# Nanobody mutants against a DUF2158 domain-containing protein

The target was a DUF2158 domain-containing protein from Micromonosporaceae.

Target sequence: MHQQVQLHPGEVLLVGADASVQFEGARALTFRLIRVDTRSTYDGWLWLEGYVLGPTGVALQRRRIFVRREGLRPAL

Starting nanobody, numbered sequentially along the chain: QVQLVESGGGLVQAGGSLRLSCGASGTISSLEEVGWYRQASGKQRELVASIPGFVPTFYADSVKGRFTISRDNAKNTVYLQMNSLKPEDTAVYYCKATNYPRPSKLKYWGQGTQVTVSS

Structure prediction before any mutation:
């Protein structure tokens, strides 16, 4: 059975091409979740608000991103 | 099993406009997400805009305010409106699409359409 990533505030997600083509390759994000907006008009896609994290885990930028839920991965 | 058809390229003067189209044929019934890419001679292919459904989510900084990506779901077609064109926009433009439910496994490229912007 499919297992979706947990979308709780504070979770750290890997956001790559499977979540949206804009994040392929070097554009991939490590993203600490603040808020989920499930009122999308396109099924399976969500607006997320969160922090883009740098290599050391420091928050670099606060962003809203529109991503395919099934493409999100946990960061461990 | 799916063929993407790009159209709308050509030669245009600087400051002019073109509209590129990306449509699917064959057995694909809808496009989930489309990205427009370009490749100038001797350079790597770069993503310039993307749209999931009918909501644009990305524009490269070099094209913001000049290019608009949009979708006509009734025609299963994605457009790239390119305004205020510059010689630096000269490139082969490609669309790449995914189809639900297997977007990571089914990646379809078009053949590309040449855009040439003369000064």
């Amino acid at each position: 059975m499919h297992q979706q990533v947990q979308l709780h505030p504070g979770e750290v997600l890997l956001v790559g091409a499977d979540a949206s083509v804009q994040f392929e390759g070097a554009r991939a994000l490590t993203f600490r979740l603040i808020r989920v907006d499930t009122r999308s008009t396109y099924d399976g896609w969500l607006w997320l608000e969160g922090y883009v994290l740098g290599p050391t885990g420091v928050a670099l930028q606060r962003r809203r991103i529109f991503v395919r839920r099934e493409g999100l991965r946990p960061a461990l | 099993q799916v063929q993407l058809v790009e159209s709308g390229g050509g030669l245009v003067q600087a400051g002019g406009s073109l509209r590129l189209s990306c449509g699917a044929s064959g057995t694909i019934s809808s496009l989930e997400e489309v990205g427009w890419y370009r490749q100038a001679s001797g350079k790597q292919r770069e993503l310039v805009a993307s749209i999931p459904g009918f909501v644009p989510t990305f524009y490269a900084d070099s094209v913001k305010g000049r290019f608009t990506i949009s979708r006509d779901n009734a025609k299963n077609t994605v457009y790239l409106q390119m305004n205020s064109l510059k010689p630096e926009d000269t490139a082969v433009y490609y669309c790449k699409a995914t189809n639900y439910p297997r977007p990571s496994k089914l990646k379809y490229w078009g053949q590309g359409t040449q855009v040439t912007v003369s000064s």

All structures and effects on binding described here were computed, and none has been tested experimentally.

## CDR1 and CDR2 beside the target's S20–Q22 loop

Assuming the binder acquired S50→R and F54→S, the complex was predicted to be much less stable. In CDR2, S50 had only grazed the target's V21 and Q22, and F54 had no consistent contact. The mutant could not be placed reliably on the target. Arginine may have crowded the loop, but its effect could not be separated from the loss of the phenylalanine.

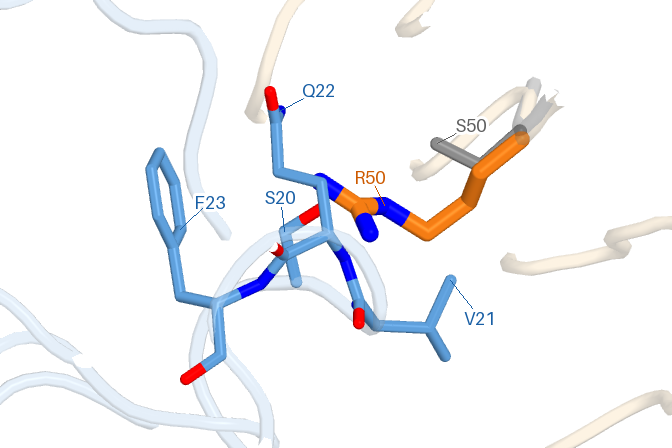
S50→R overlaid on the parent's pose near target S20, V21, Q22 and F23, with the old side chain gray, the new one orange and target residues blue. Here and below, any dashes link polar atoms that lie close in one sampled model; the text follows the consensus of the predictions, so the two can differ.

The next mutant carried E33→K in CDR1. Relative to the parent sequence, its predicted affinity was sharply lowered. E33 had hydrogen-bonded to the target's S20 and the backbone of V21, while lying against both residues and W45. No dependable binding mode emerged with lysine, whose positively charged amine cannot accept hydrogen bonds as a carboxylate does.

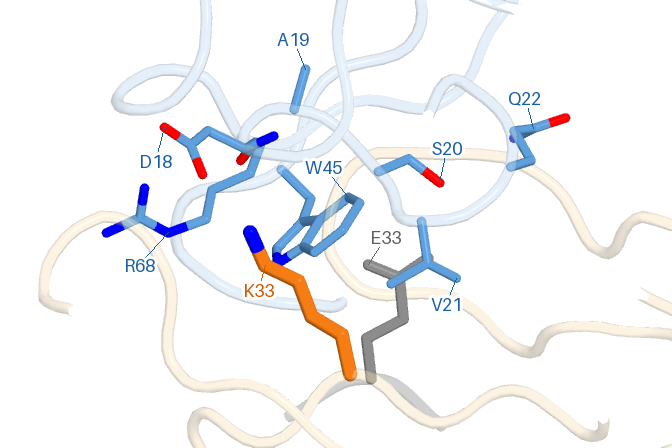
E33→K overlaid on the parent's pose, with target S20, V21, W45 and R68 among the residues drawn.

The model suggested that E33→Q left affinity far lower than before. Glutamine keeps glutamate's shape and can still form hydrogen bonds, yet this mutant's position on the target was also uncertain. The site at the target's S20 and V21 therefore seemed to need the negative charge, or both accepting oxygens, of the carboxylate.

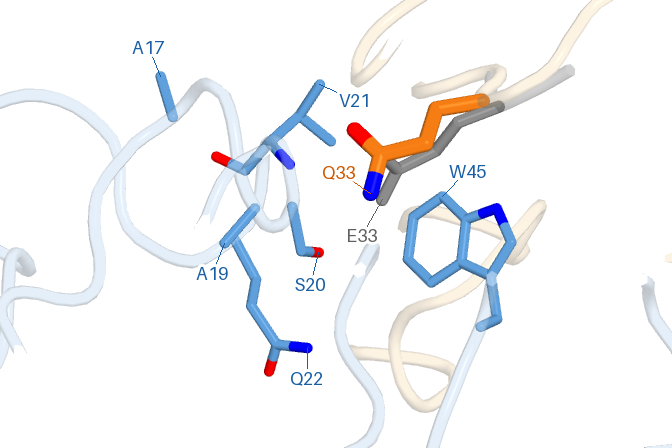
E33→Q overlaid on the parent's pose near target S20, V21, Q22 and W45.

Provided T57→P was present, the binder's hold was expected to loosen. This CDR2 threonine had hydrogen-bonded to the target's Q22 and rested against F66, and the mutant had no well-defined placement. Proline lacks a hydroxyl and restricts the backbone, either of which could have mattered in this parent sequence.

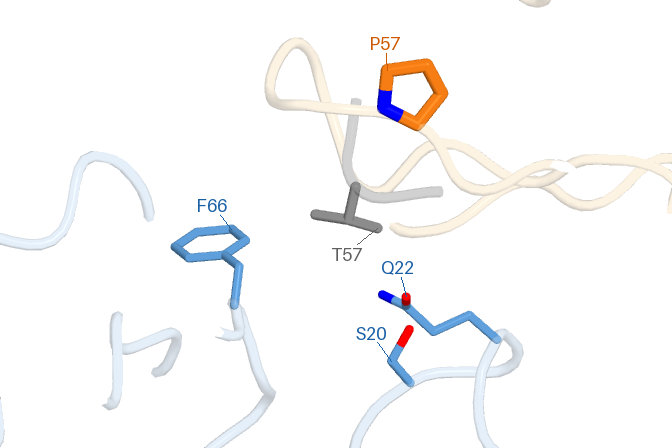
T57→P beside target S20, Q22 and F66.

With L31→F and G53→S introduced, computed affinity fell steeply. L31 in CDR1 and G53 in CDR2 had each made only glancing contact with the target's Y42. Both mutations added bulk there, and no trustworthy complex was obtained. Such light contacts did not explain so large a loss, though a change in loop shape might have.

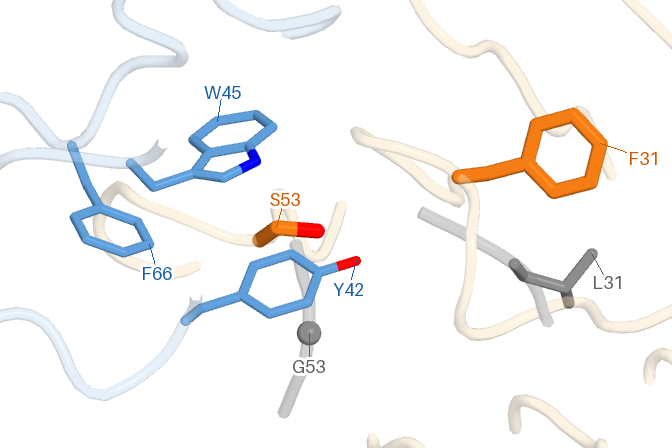
L31→F and G53→S overlaid on the parent's pose near target Y42, W45 and F66.

## CDR3 and the CDR2 loop

Assuming the binder acquired T98→V, the complex was predicted to be more stable. T98 in CDR3 had no lasting contact with the target, whereas valine settled against the target's V21. Swapping a hydroxyl for a methyl group keeps the branched shape and plausibly gave that hydrophobic side chain a better neighbor. This mutant became the parent sequence.

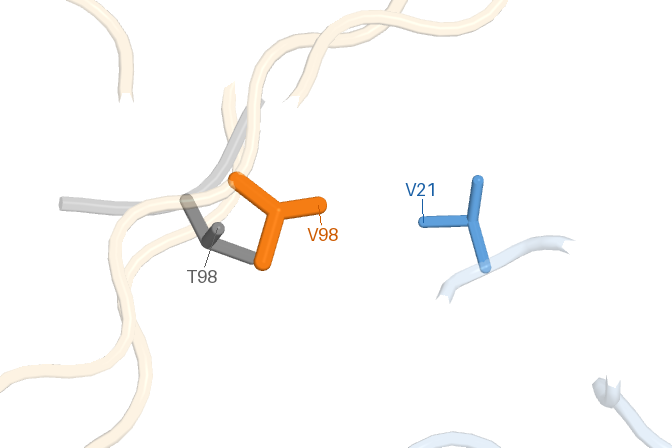
T98→V next to target V21.

E33→A and G53→R were considered together, and predicted affinity was greatly lowered relative to the new parent. The model found no convincing arrangement of the two proteins. Alanine could not supply E33's hydrogen bonds to the target's S20 and V21, while arginine put a long, charged side chain near its Y42. The earlier E33 mutants suggested that losing the carboxylate could suffice, leaving the arginine's share unknown.

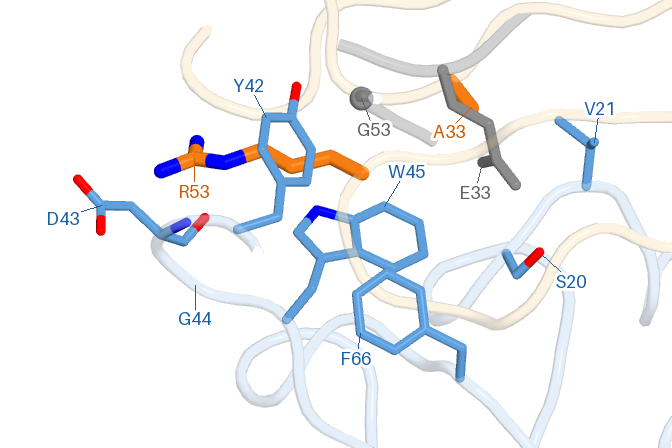
E33→A and G53→R overlaid on the parent's pose, with target S20, V21, Y42, W45 and F66 among the residues drawn.

The model suggested that G53→M with R102→Q left affinity much lower than before. G53 had only brushed the target's Y42, and R102 in CDR3 its E70. The mutant's binding mode was unresolved. Methionine may have disturbed a turn that relied on glycine, or glutamine may have given up a useful attraction to the acidic E70.

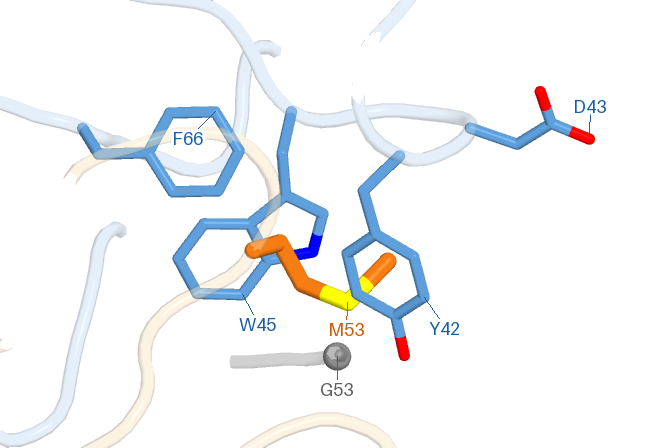
G53→M overlaid on the parent's pose near target Y42, D43, W45 and F66.

Provided S50→D and G53→E were present, the binder's hold was expected to loosen greatly. Two small residues that skimmed the target's V21, Q22 and Y42 became acids, and the mutant could not be positioned with any certainty. Carboxylates are costly to shield from water without a partner. Position 50 had now fared poorly with either charge, though always alongside another mutation.

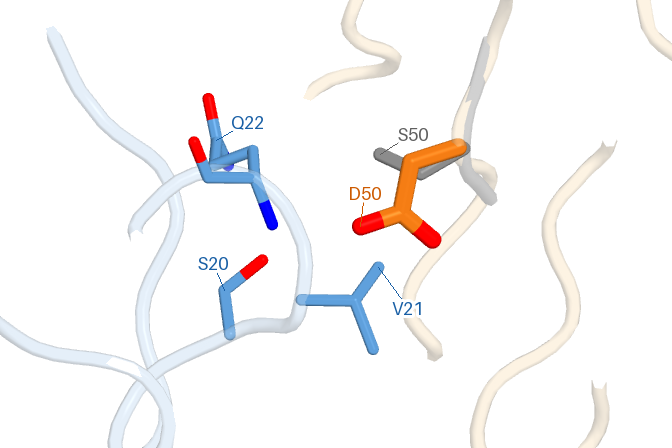
S50→D overlaid on the parent's pose near target S20, V21 and Q22.

With F54→H and S104→G introduced, computed affinity rose. Neither position, in CDR2 and CDR3 respectively, touched the target consistently before or after. Elsewhere, the binder's framework Y37 gained contact with the target's E24, while its E32 lost close contact with W45 and its Y100 with D18 and W45. These shifts did not explain the gain, which may have come indirectly through loop conformation. Both mutations joined V98 in the parent sequence.

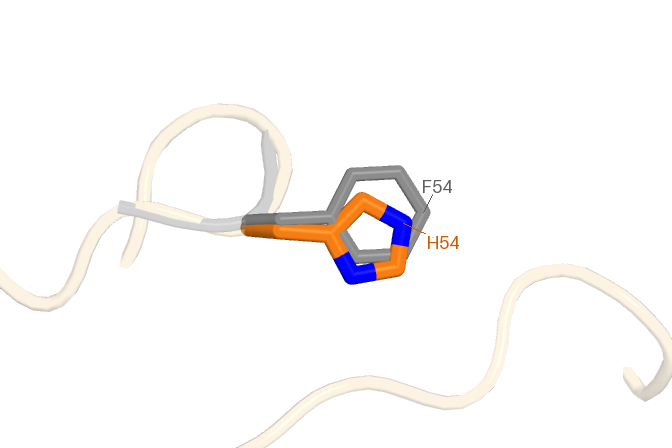
F54→H, with no target residue close enough to be drawn.

## Around the target's Y42, W45, W47 and F66

Assuming the binder acquired E32→Y and T57→L, the complex was predicted to be far less stable. E32 in CDR1 had lain against the target's Y42, hydrogen-bonding to it through the backbone and also to W45. Tyrosine kept none of this. L57 retained threonine's contact with the target's F66 and reached Q22.

The binder's V98 and Y100 gained contacts with the target's A17–V21 stretch, but its V55 left W47 and F66, and its Y37 drew away from E24. Losing the E32 interactions was a plausible cause of the decline, although neither mutation was tested alone.

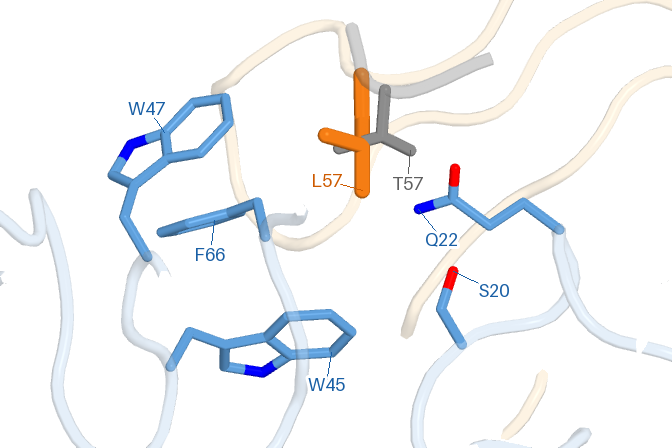
T57→L among target S20, Q22, W45, W47 and F66.

The next mutant combined G53→D and Y100→N, and its predicted affinity was strongly lowered. D53 stayed at the fringe of the target's Y42, as glycine had. The Y100 ring in CDR3 had rested against the target's R68, a favorable pairing of aromatic and cationic groups, while the smaller asparagine only grazed R68 and E70. A new salt bridge from the binder's E32 to R68 did not compensate. Either the missing ring or the replaced glycine could have been responsible.

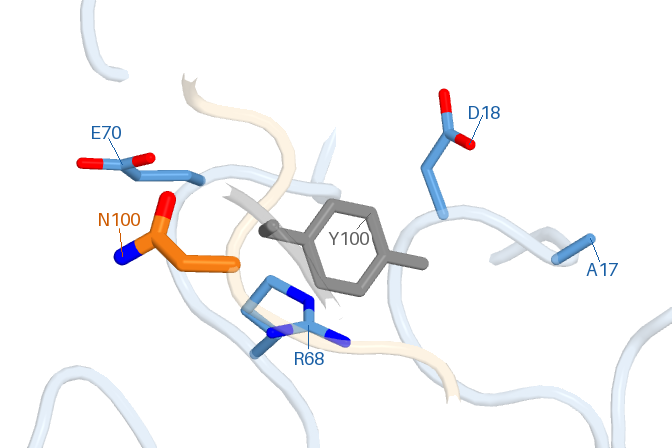
Y100→N near target A17, D18, R68 and E70.

The model suggested that V55→G with T57→P left affinity about where it was. In CDR2, V55 had lain against the target's W47 and F66, and T57 against F66. G55 hardly reached F66 and P57 made no regular contact, but the binder's P56 moved onto both rings and its H54 met Y42. The binder's E32 lost its interactions with Y42 and W45.

The loop appeared to have traded one set of contacts for another. Proline 57 may have been tolerated this time because of the nearby glycine, or because T57 no longer hydrogen-bonded to the target's Q22 in this parent. The parent sequence was kept.

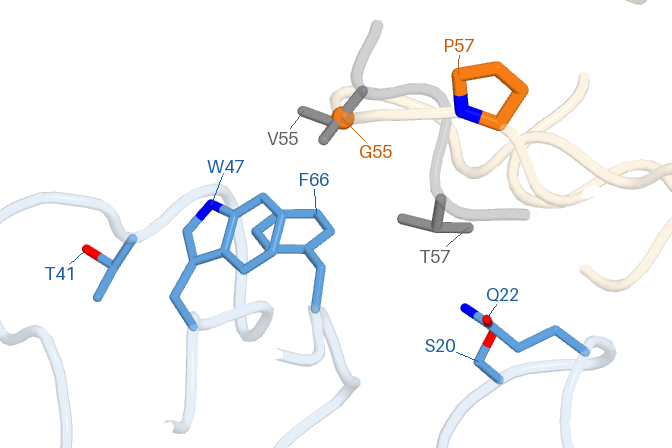
V55→G and T57→P near target S20, Q22, T41, W47 and F66.

Provided L31→Y was present, the binder's hold was expected to loosen. Like leucine, tyrosine only skimmed the target's Y42. The binder's E32 gained contact with W45, and its Y100 met D18 and hydrogen-bonded to the V21 backbone. However, the salt bridge from its K105 to the target's D18 was lost, as were the contacts of Y37 with E24 and V55 with W47. The larger ring seemed to shift the interface without adding a useful contact itself.

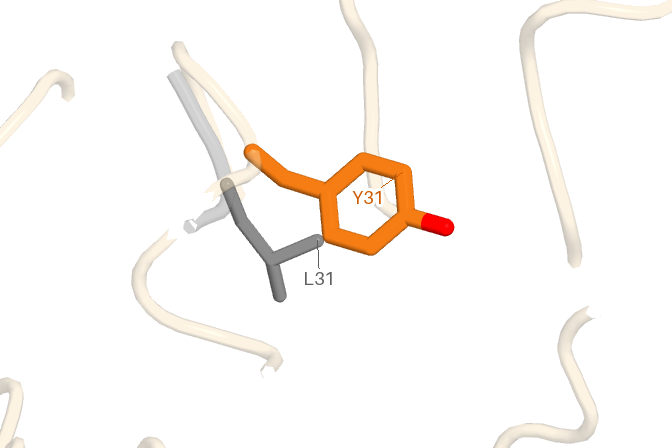
L31→Y, with no target residue near enough to be shown.

## CDR2 and its neighbors

With F58→W introduced, computed affinity held roughly steady. Both rings lay against the target's Q22 and R27, whose flat amide and guanidinium groups suit an aromatic face. The larger indole found no additional partner, and F58 stayed in the parent sequence.

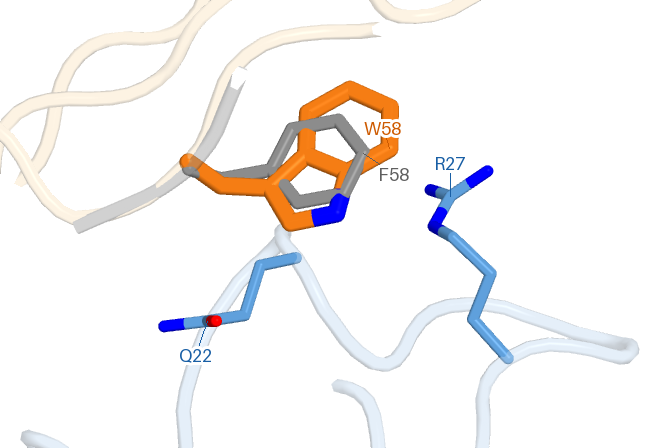
F58→W beside target Q22 and R27.

Assuming the binder acquired the reversions H54→F and V98→T, the complex was predicted to be much less stable. In the parent, H54 had no persistent contact and V98 now only lightly touched the target's V21, yet the mutant could not be placed reliably. G104 alone therefore did not sustain the earlier gains. H54, V98 or both seemed to matter more than their contacts implied.

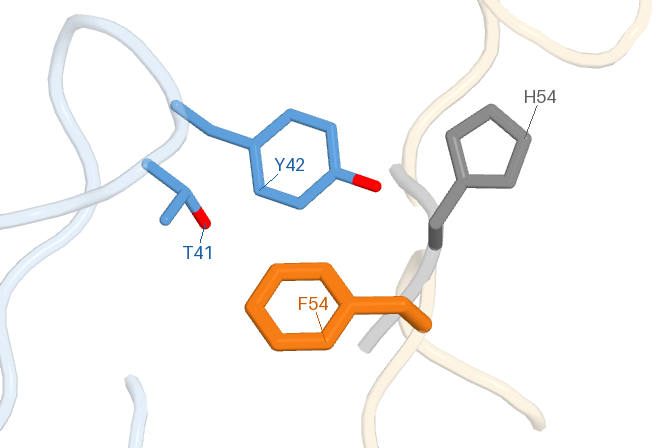
H54→F near target T41 and Y42.

V55→I and F58→I were considered together, and predicted affinity was markedly lowered. V55 had fitted against the target's W47 and F66, and F58 against Q22 and R27, but the mutant had no clear binding mode. Since tryptophan had been tolerated at 58, losing a flat ring was a reasonable explanation, although extra bulk at 55 could also have contributed.

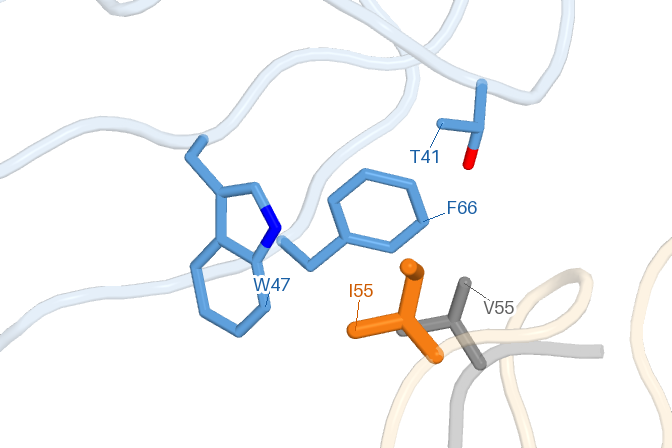
V55→I beside target T41, W47 and F66.

## The resulting interface

The best design carried F54→H, T98→V and S104→G. It was predicted to bind far better than the starting nanobody, with moderate confidence in the modeled interface.

Final sequence: QVQLVESGGGLVQAGGSLRLSCGASGTISSLEEVGWYRQASGKQRELVASIPGHVPTFYADSVKGRFTISRDNAKNTVYLQMNSLKPEDTAVYYCKAVNYPRPGKLKYWGQGTQVTVSS

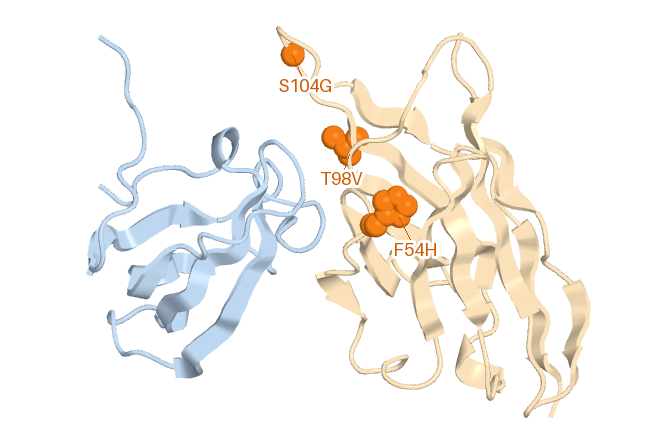
The final complex, with the target pale blue, the binder pale orange and side chains that differ from the start as orange spheres.

The predictions favored glutamate at binder position 33 most clearly, hydrogen-bonded to the target's S20 and V21 backbone. Even glutamine was a poor substitute. Next to it, E32 engaged the target's Y42 and W45. The binder's P52, V55 and T57 covered the aromatic patch of W45, W47 and F66, which appeared to suit compact side chains and to tolerate some rearrangement.

Aromatic rings were favored at binder position 58, against the target's Q22 and R27 alongside L47, and tentatively at 100, against R68. The binder's Y37 and K96 paired with the target's E24, and K105 with D18, although these were never mutated. The predictions also preferred hydrophobic valine at 98 near the target's V21, and H54 together with G104.

They argued against replacing E33 or putting an aromatic ring at 31. Charge at 50 and any side chain at 53 also looked best avoided, with the caution that those positions were only ever changed alongside a second mutation.